# Nanobody substitutions against a Bradyrhizobium DUF1488 protein

The target was a DUF1488 domain-containing protein from Bradyrhizobium.

Target sequence: MALEQACFTSFEYDRMIVRFSMRDGAKVIPCAISTSAMDELEGAGRAASSEREAQFMRLRARVEARAAVKYMAGEFEGVPAGIILRSIDFRKPK

Starting nanobody, numbered sequentially along the chain: EVQLVESGGGLVQTGDSLRLSCAASGSETEIDVMAWFRQAPGKQRELVARVKGDGSTHYADFAKVRFTISRDTAKQTVYLQMSSLRPEDTAVYYCAVLYDTYLYWGQGTQVTVSS

Structure prediction before any mutation:
């Protein structure tokens, strides 16, 4: 994988995202995924806020694989620049 | 399925140059991104450089001055020209490509730089 796993960081209720990190060698890459993307990926409706960390852990391999693809493609967003995953990132093109 | 064949590694001395090559086969359309990573003994794998189909490039900080990535789109081949090699460049160098939303990896080629 182009990025190595690092840490779960937090669930941010006000922004409805989960933050996590990955590494490229020694370089820490900040990442986030929307809760709607995680819910859509699991297909079981909206997860409770208290379940967001557990939900992330269930999806982690798929989420991190997608983050690595965006990193490889140079698709950075935000300040500081990082990888942000949304529902569209998990839908098939066409 | 994309298959990657790496070549050009070897044993060289400090200050030498070396050119790595990686040919991709099995793609029906243009490969999105071609890249080089490296993994030194006891260290984590790290990006060296990548090049997109439009020719745009990105380099890790350690590679910006001494290494040049290029691709030959007709041959679907990526090159890494390494100059002024140092012992800390000793690593297994891996070719990687992004094609049709998947990442593919080569088996790696050893580069060893002696003092």
């Amino acid at each position: 994988m182009a990025l190595e796993q690092a840490c779960f960081t937090s669930f941010e209720y006000d922004r409805m995202i989960v933050r996590f990190s990955m590494r490229d060698g020694a370089k820490v890459i900040p990442c986030a995924i929307s809760t709607s993307a995680m819910d859509e990926l699991e297909g079981a409706g909206r997860a409770a806020s208290s379940e967001r960390e557990a939900q992330f852990m269930r999806l982690r391999a798929r989420v991190e694989a997608r983050a690595a693809v965006k990193y490889m493609a140079g698709e950075f967003e935000g300040v500081p620049a990082g990888i942000i995953l949304r529902s569209i990132d998990f839908r098939k093109p066409k | 399925e994309v298959q990657l064949v790496e070549s050009g590694g070897g044993l060289v001395q400090t200050g030498d140059s070396l050119r790595l090559s990686c040919a991709a086969s099995g793609s029906e359309t243009e490969i999105d991104v071609m890249a080089w990573f490296r993994q030194a003994p006891g260290k984590q794998r790290e990006l060296v450089a990548r090049v997109k189909g439009d020719g745009s490039t990105h380099y890790a900080d350690f590679a910006k001055v001494r290494f040049t990535i290029s691709r030959d789109t007709a041959k679907q081949t990526v090159y890494l020209q390494m100059s002024s090699l140092r012992p800390e460049d000793t690593a297994v160098y891996y070719c990687a490509v992004l094609y049709d939303t998947y990442l593919y990896w080569g088996q790696g080629t050893q580069v060893t730089v002696s003092s």

All structures and outcomes described here were predicted by computation, and none was measured.

## Design 1: L103->M

The binder's L103, in CDR3, lay against A68, V69 and M72 on a target helix. Replacing it with methionine was computed to be strongly unfavorable, and the starting sequence remained the working design. The variant had no reliable binding pose. Methionine is hydrophobic like leucine but longer and more flexible, so similar polarity evidently did not ensure a similar fit.

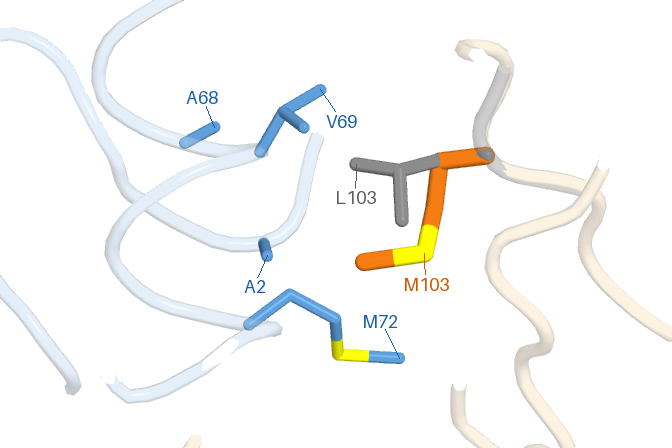
L103->M overlaid on the earlier pose near target A2, A68, V69 and M72, with the old side chain gray, the new one orange and target residues blue. In every panel, a dashed line is a polar contact in that particular model; a bond that most other predictions lack is treated as absent in the text.

## Design 2: L98->I

L98, also in CDR3, rested on the target's V69 and M72. Isoleucine here was computed to be highly unfavorable and was not kept. The nanobody could no longer be placed with confidence. Isoleucine branches closer to the backbone than leucine, a shape that this version of the loop may have accommodated poorly.

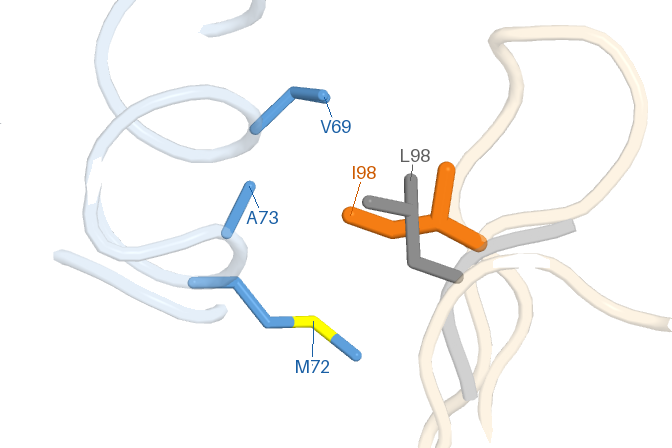
L98->I beside target V69, M72 and A73.

## Design 3: L103->E

This substitution put a negative charge in place of the leucine covering target A68, V69 and M72. It was computed to be favorable and entered the working design.

E103 contacted the target's M1 and A2 and hydrogen bonded to the A2 backbone. Elsewhere, the binder's A35 and F37 lost contact with target M72, and its Q44 lost a hydrogen bond to target R23. A directional bond to the target's N-terminal segment may have been worth more than the interactions given up.

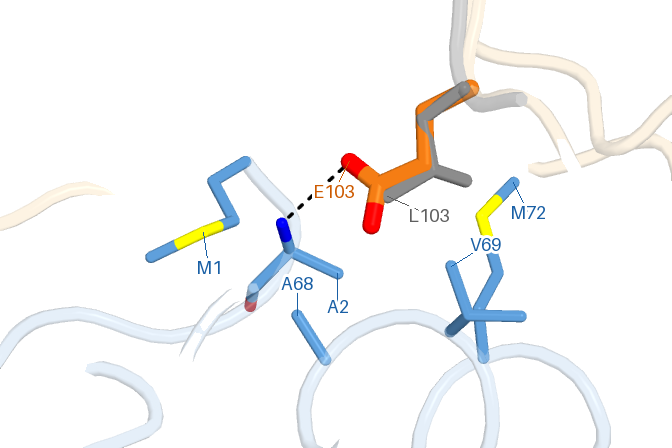
L103->E with target M1, A2, A68, V69 and M72.

## Design 4: V97->I

V97 in CDR3 only grazed the target's M72. Enlarging it to isoleucine was computed to be very unfavorable, so valine stayed. No dependable pose emerged. So slight a contact did not explain the result, although extra bulk could have disturbed the base of the loop.

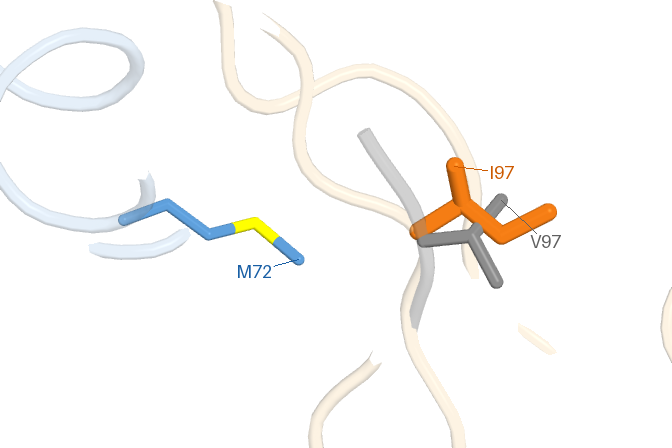
V97->I near target M72, superimposed on the earlier pose.

## Design 5: T101->R

The binder's T101, in CDR3, had only a marginal contact with target V69. Arginine was computed to be favorable and was carried forward. R101 reached P93 near the target's C-terminus, while the framework residue Q44 met target E4 and recovered its hydrogen bond to R23. The long side chain probably helped by extending the interface to a surface beyond threonine's reach.

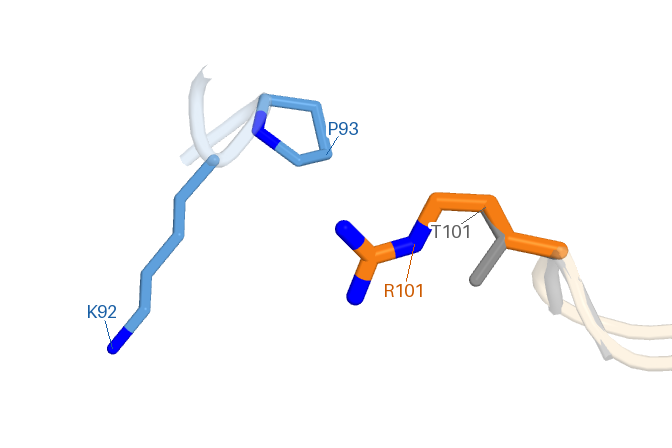
T101->R next to target K92 and P93.

## Design 6: V33->F

V33 in CDR1 lightly brushed the target's M72 and A73. Phenylalanine in its place was computed to be markedly unfavorable and was dropped. The binding pose became uncertain, perhaps because a rigid ring needed more room than was available beside the helix.

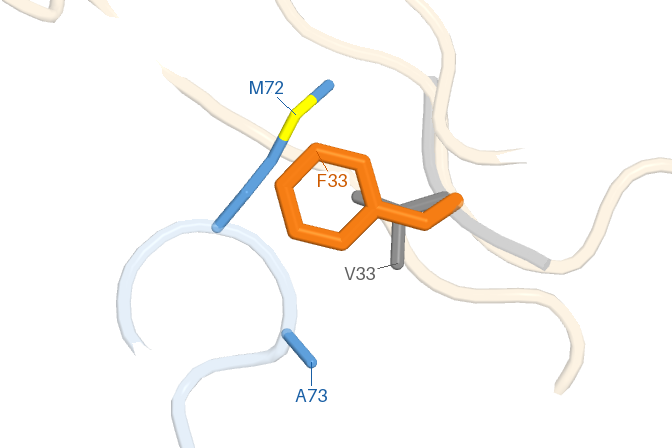
V33->F laid over the earlier pose, with target M72 and A73.

## Design 7: Y99->E + Y102->E

Neither of these CDR3 tyrosines touched the target consistently. Changing both to glutamate was computed to be favorable, and the pair joined the working design.

The glutamates made no lasting contact either. However, the binder's R101 now lay against target R66 and hydrogen bonded to the backbone of D89, and its V33 settled against target A73. The benefit may have been indirect, through the loop's conformation or a general attraction to nearby basic target residues. The contributions of the two substitutions could not be separated.

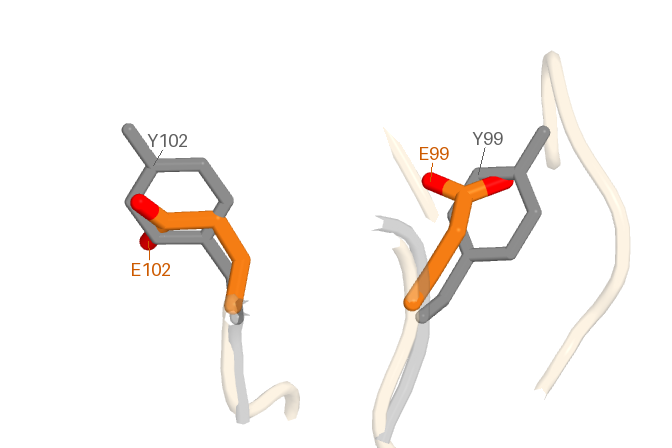
Y99->E + Y102->E, with no target residue near enough to draw.

## Design 8: V33->Y + K52->T

The binder's V33 now sat against target M72 and A73, and K52 in CDR2 donated a hydrogen bond to the A73 backbone. The double substitution was computed to be strongly unfavorable, and both original residues stayed.

No trustworthy pose was found. Tyrosine may have crowded the helix, as suspected for phenylalanine, while threonine was probably too short to replace lysine's bond. Either or both could have been responsible.

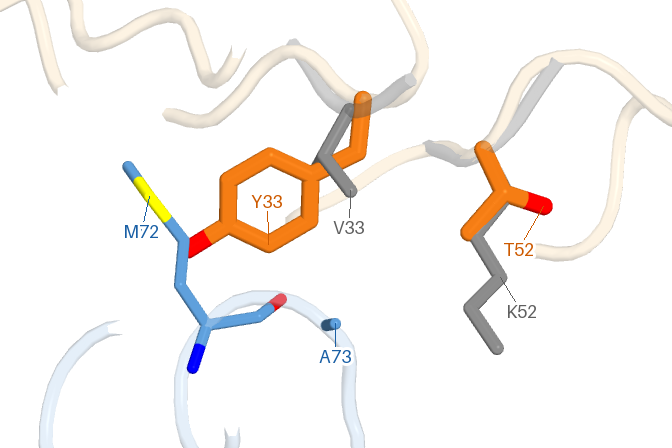
V33->Y + K52->T overlaid on the earlier pose beside target M72 and A73.

## Design 9: V97->T

The binder's V97 still made only glancing contact with target M72. Threonine was computed to be roughly neutral, leaving the working design unchanged. T97 brushed M72 just as valine had. Threonine is close to valine in size and shape, so this result and the earlier isoleucine suggested that size mattered more here than polarity.

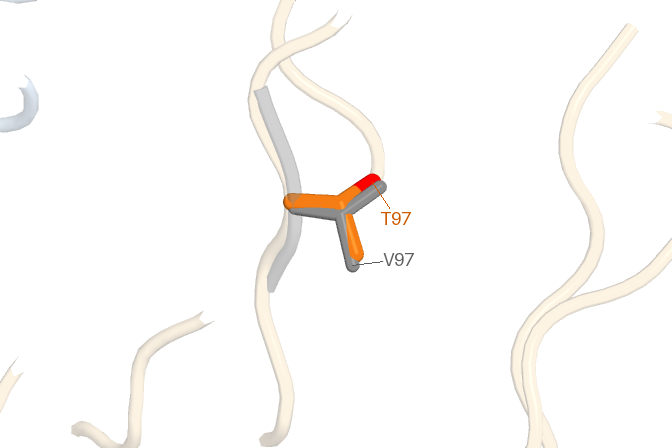
V97->T, with no target residue within drawing distance.

## Design 10: E103->I

The binder's E103 touched target M1 and hydrogen bonded to the backbone of A2. A switch to isoleucine was computed to be unfavorable, and glutamate was retained.

I103 covered target A68, V69 and M72, as the original leucine had, and binder A96 gained contact with M72. But the bond to A2 disappeared, along with a bond from binder R45 to the target's M1 backbone and the contact of binder V33 with target A73. Hydrophobic packing on the helix apparently did not make up for the weaker hold on the N-terminus.

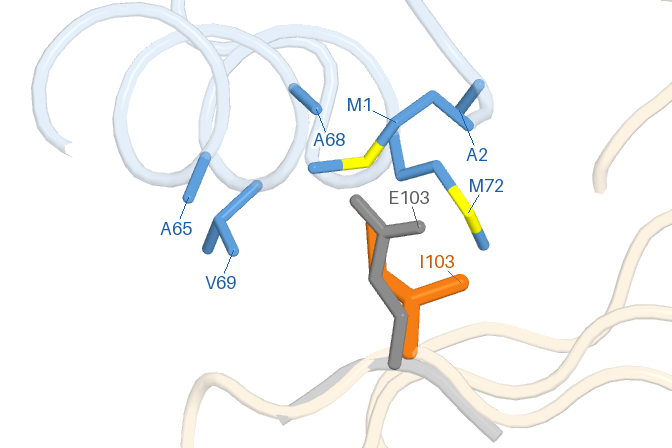
E103->I among target M1, A2, A65, A68, V69 and M72.

## Design 11: R50->F

R50 in CDR2 skimmed the target's Y71, M72, A73, G74 and F76, where the helix runs into a loop. Phenylalanine was computed to be highly unfavorable and was discarded. The complex had no well-defined pose. Helix ends expose backbone carbonyls, which a flexible, positive arginine can complement and a nonpolar ring cannot, so even these light contacts may have mattered.

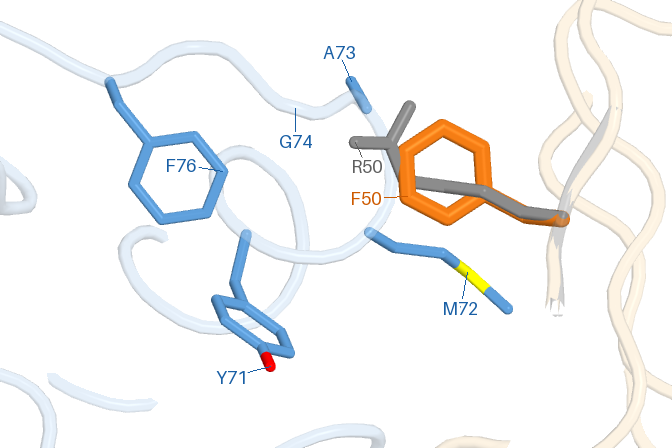
R50->F superimposed on the earlier pose, with target Y71, M72, A73, G74 and F76.

## Design 12: V97->T + L98->I

The binder's V97 hardly touched target M72, whereas L98 rested on V69, M72 and A73. Together, the substitutions were computed to be favorable, and both passed into the working design.

T97 and I98 kept their predecessors' contacts. Elsewhere, binder R50 gained contact with target G74, binder A96 met target M72, and binder R101 bonded to the target's I88 backbone. Binder Q44 lost contact with target G25, and binder R45 lost its bond to the M1 backbone.

A small repositioning of CDR3 could have produced these shifts. Alone, V97->T had been neutral, and L98->I had been strongly unfavorable in the starting sequence. The effect of isoleucine therefore seemed to depend on context, whether the neighboring threonine or the other substitutions adopted since.

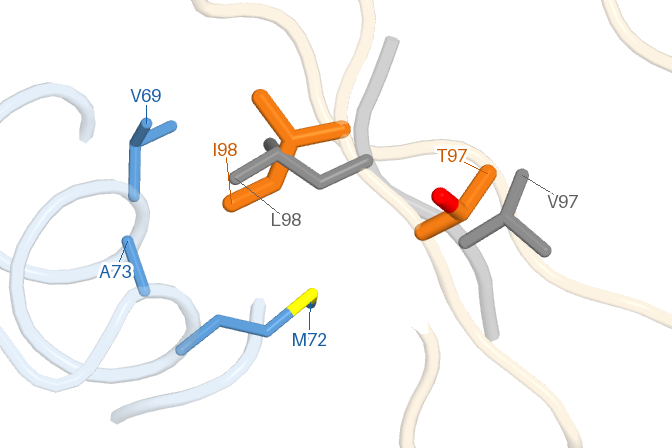
V97->T + L98->I beside target V69, M72 and A73.

## Design 13: R50->P + T97->L

By now, the binder's R50 hydrogen bonded to the backbones of target Y71 and M72 and lay against M72 and G74. Binder T97 only grazed M72. This pair was computed to be very unfavorable and was not adopted.

The pose could not be established reliably. Proline cannot donate those hydrogen bonds and may have distorted the binder's strand, while leucine added bulk where isoleucine had already fared badly. The loss could not be assigned to either alone.

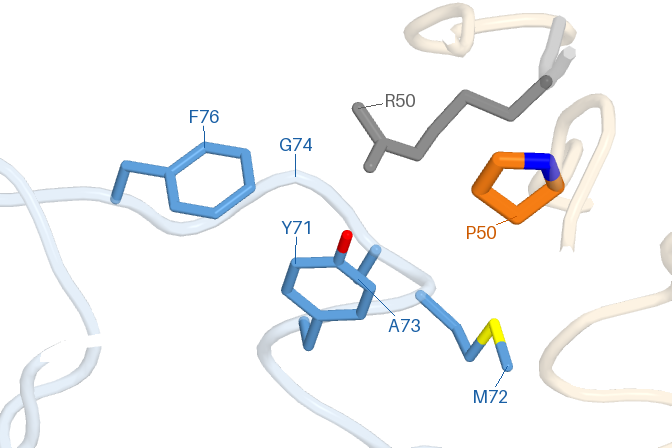
R50->P with target Y71, M72, A73, G74 and F76.

## Design 14: I98->F

The binder's I98 was seated on target V69, M72 and A73. With phenylalanine there, the design was computed to be strongly unfavorable, so isoleucine stayed. No convincing pose remained. This patch had accepted leucine and, in the later context, isoleucine, and an aromatic ring was probably too large for it.

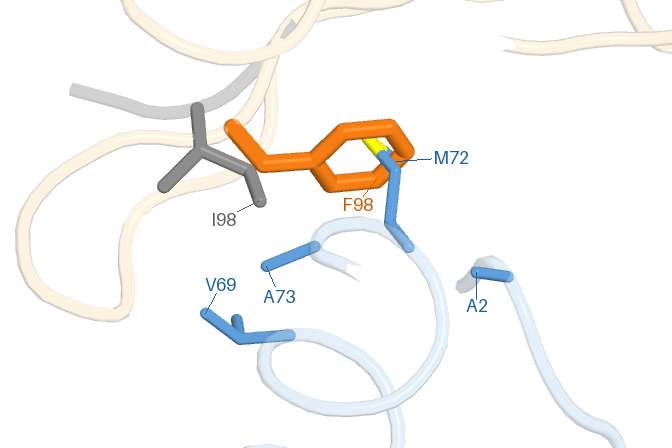
I98->F laid over the earlier pose, with target A2, V69, M72 and A73.

## Design 15: E102->L

E102 in CDR3 had no persistent contact with the target. Leucine was computed to make little difference, and glutamate was left in place. L102 did not engage the target either, suggesting that the negative charge at this position was dispensable in the working design.

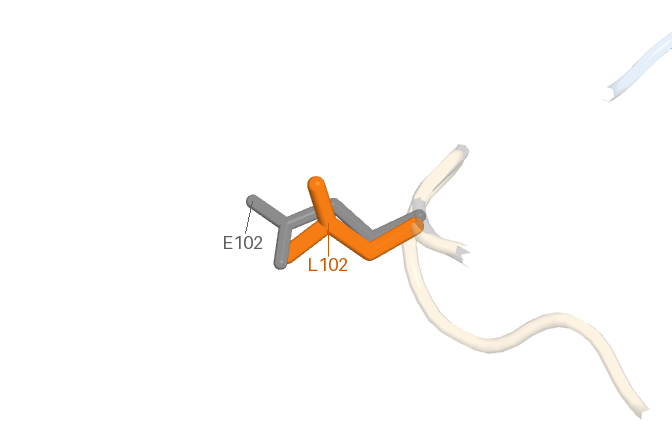
E102->L, with no target residue close enough to show.

## Design 16: E103->I

In the current working design, the binder's E103 touched target V69 and M72 as well as M1, and still bonded to the A2 backbone. Isoleucine was again computed to be unfavorable and was not kept.

I103 lay on target A68, V69 and M72, and binder V33 and A35 gained contact with M72. Besides the bond to A2, the binder lost the backbone pairing of R45 with target G25 and the contacts of R50 with target G74 and W105 with target M72. Glutamate's advantage in both contexts supported the inference that its polar anchor mattered.

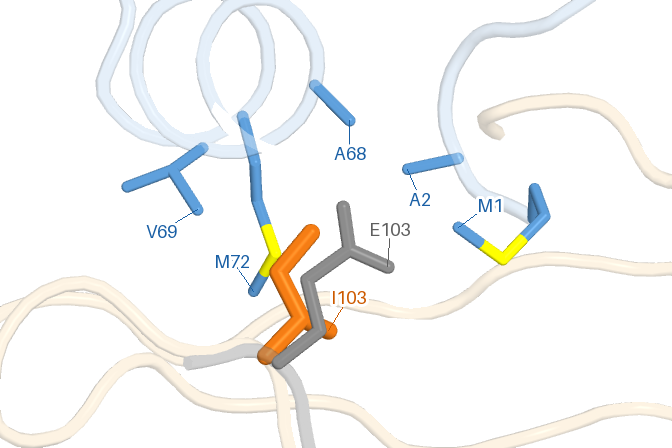
E103->I with target M1, A2, A68, V69 and M72.

## The resulting nanobody

Design 12 was the best overall. It was computed to be far more favorable than the start, with a confidently predicted interface. All its changes lay in CDR3: V97->T + L98->I + Y99->E + T101->R + Y102->E + L103->E.

Final sequence: EVQLVESGGGLVQTGDSLRLSCAASGSETEIDVMAWFRQAPGKQRELVARVKGDGSTHYADFAKVRFTISRDTAKQTVYLQMSSLRPEDTAVYYCATIEDREEYWGQGTQVTVSS

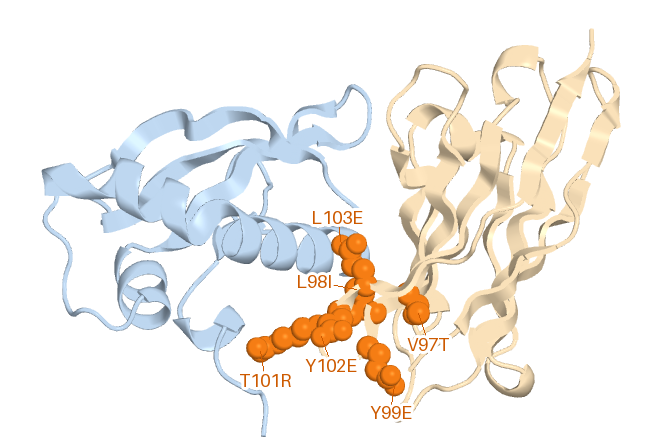
The final complex, with the target pale blue, the binder pale orange and side chains that differ from the start shown as orange spheres.

## What the predictions favored for this target

The interface centered on the target's V69, M72 and A73. The predictions favored a medium-sized aliphatic side chain there at binder position 98, with isoleucine succeeding only in the later loop alongside T97. Binder F37, A96 and W105 also surrounded M72, and V33 touched A73.

Around this hydrophobic center, they favored polar side chains able to reach the target's backbone. Binder E103 bonded to A2, while R50 and K52 bonded to the helix end at Y71, M72 and A73. Binder R101 bonded to I88, D89 and R91, despite lying near the like charge of target R66. The framework, left unchanged throughout, added bonds from Q44 to target E4, R45 to G25 and L47 to D24.

Binder positions 33 and 97 were best kept small, whereas 102 tolerated either a charged or a nonpolar residue. The predictions argued against aromatic rings at 33, 50 and 98, against giving up arginine at 50, and against trading the glutamate at 103 for a hydrophobic side chain.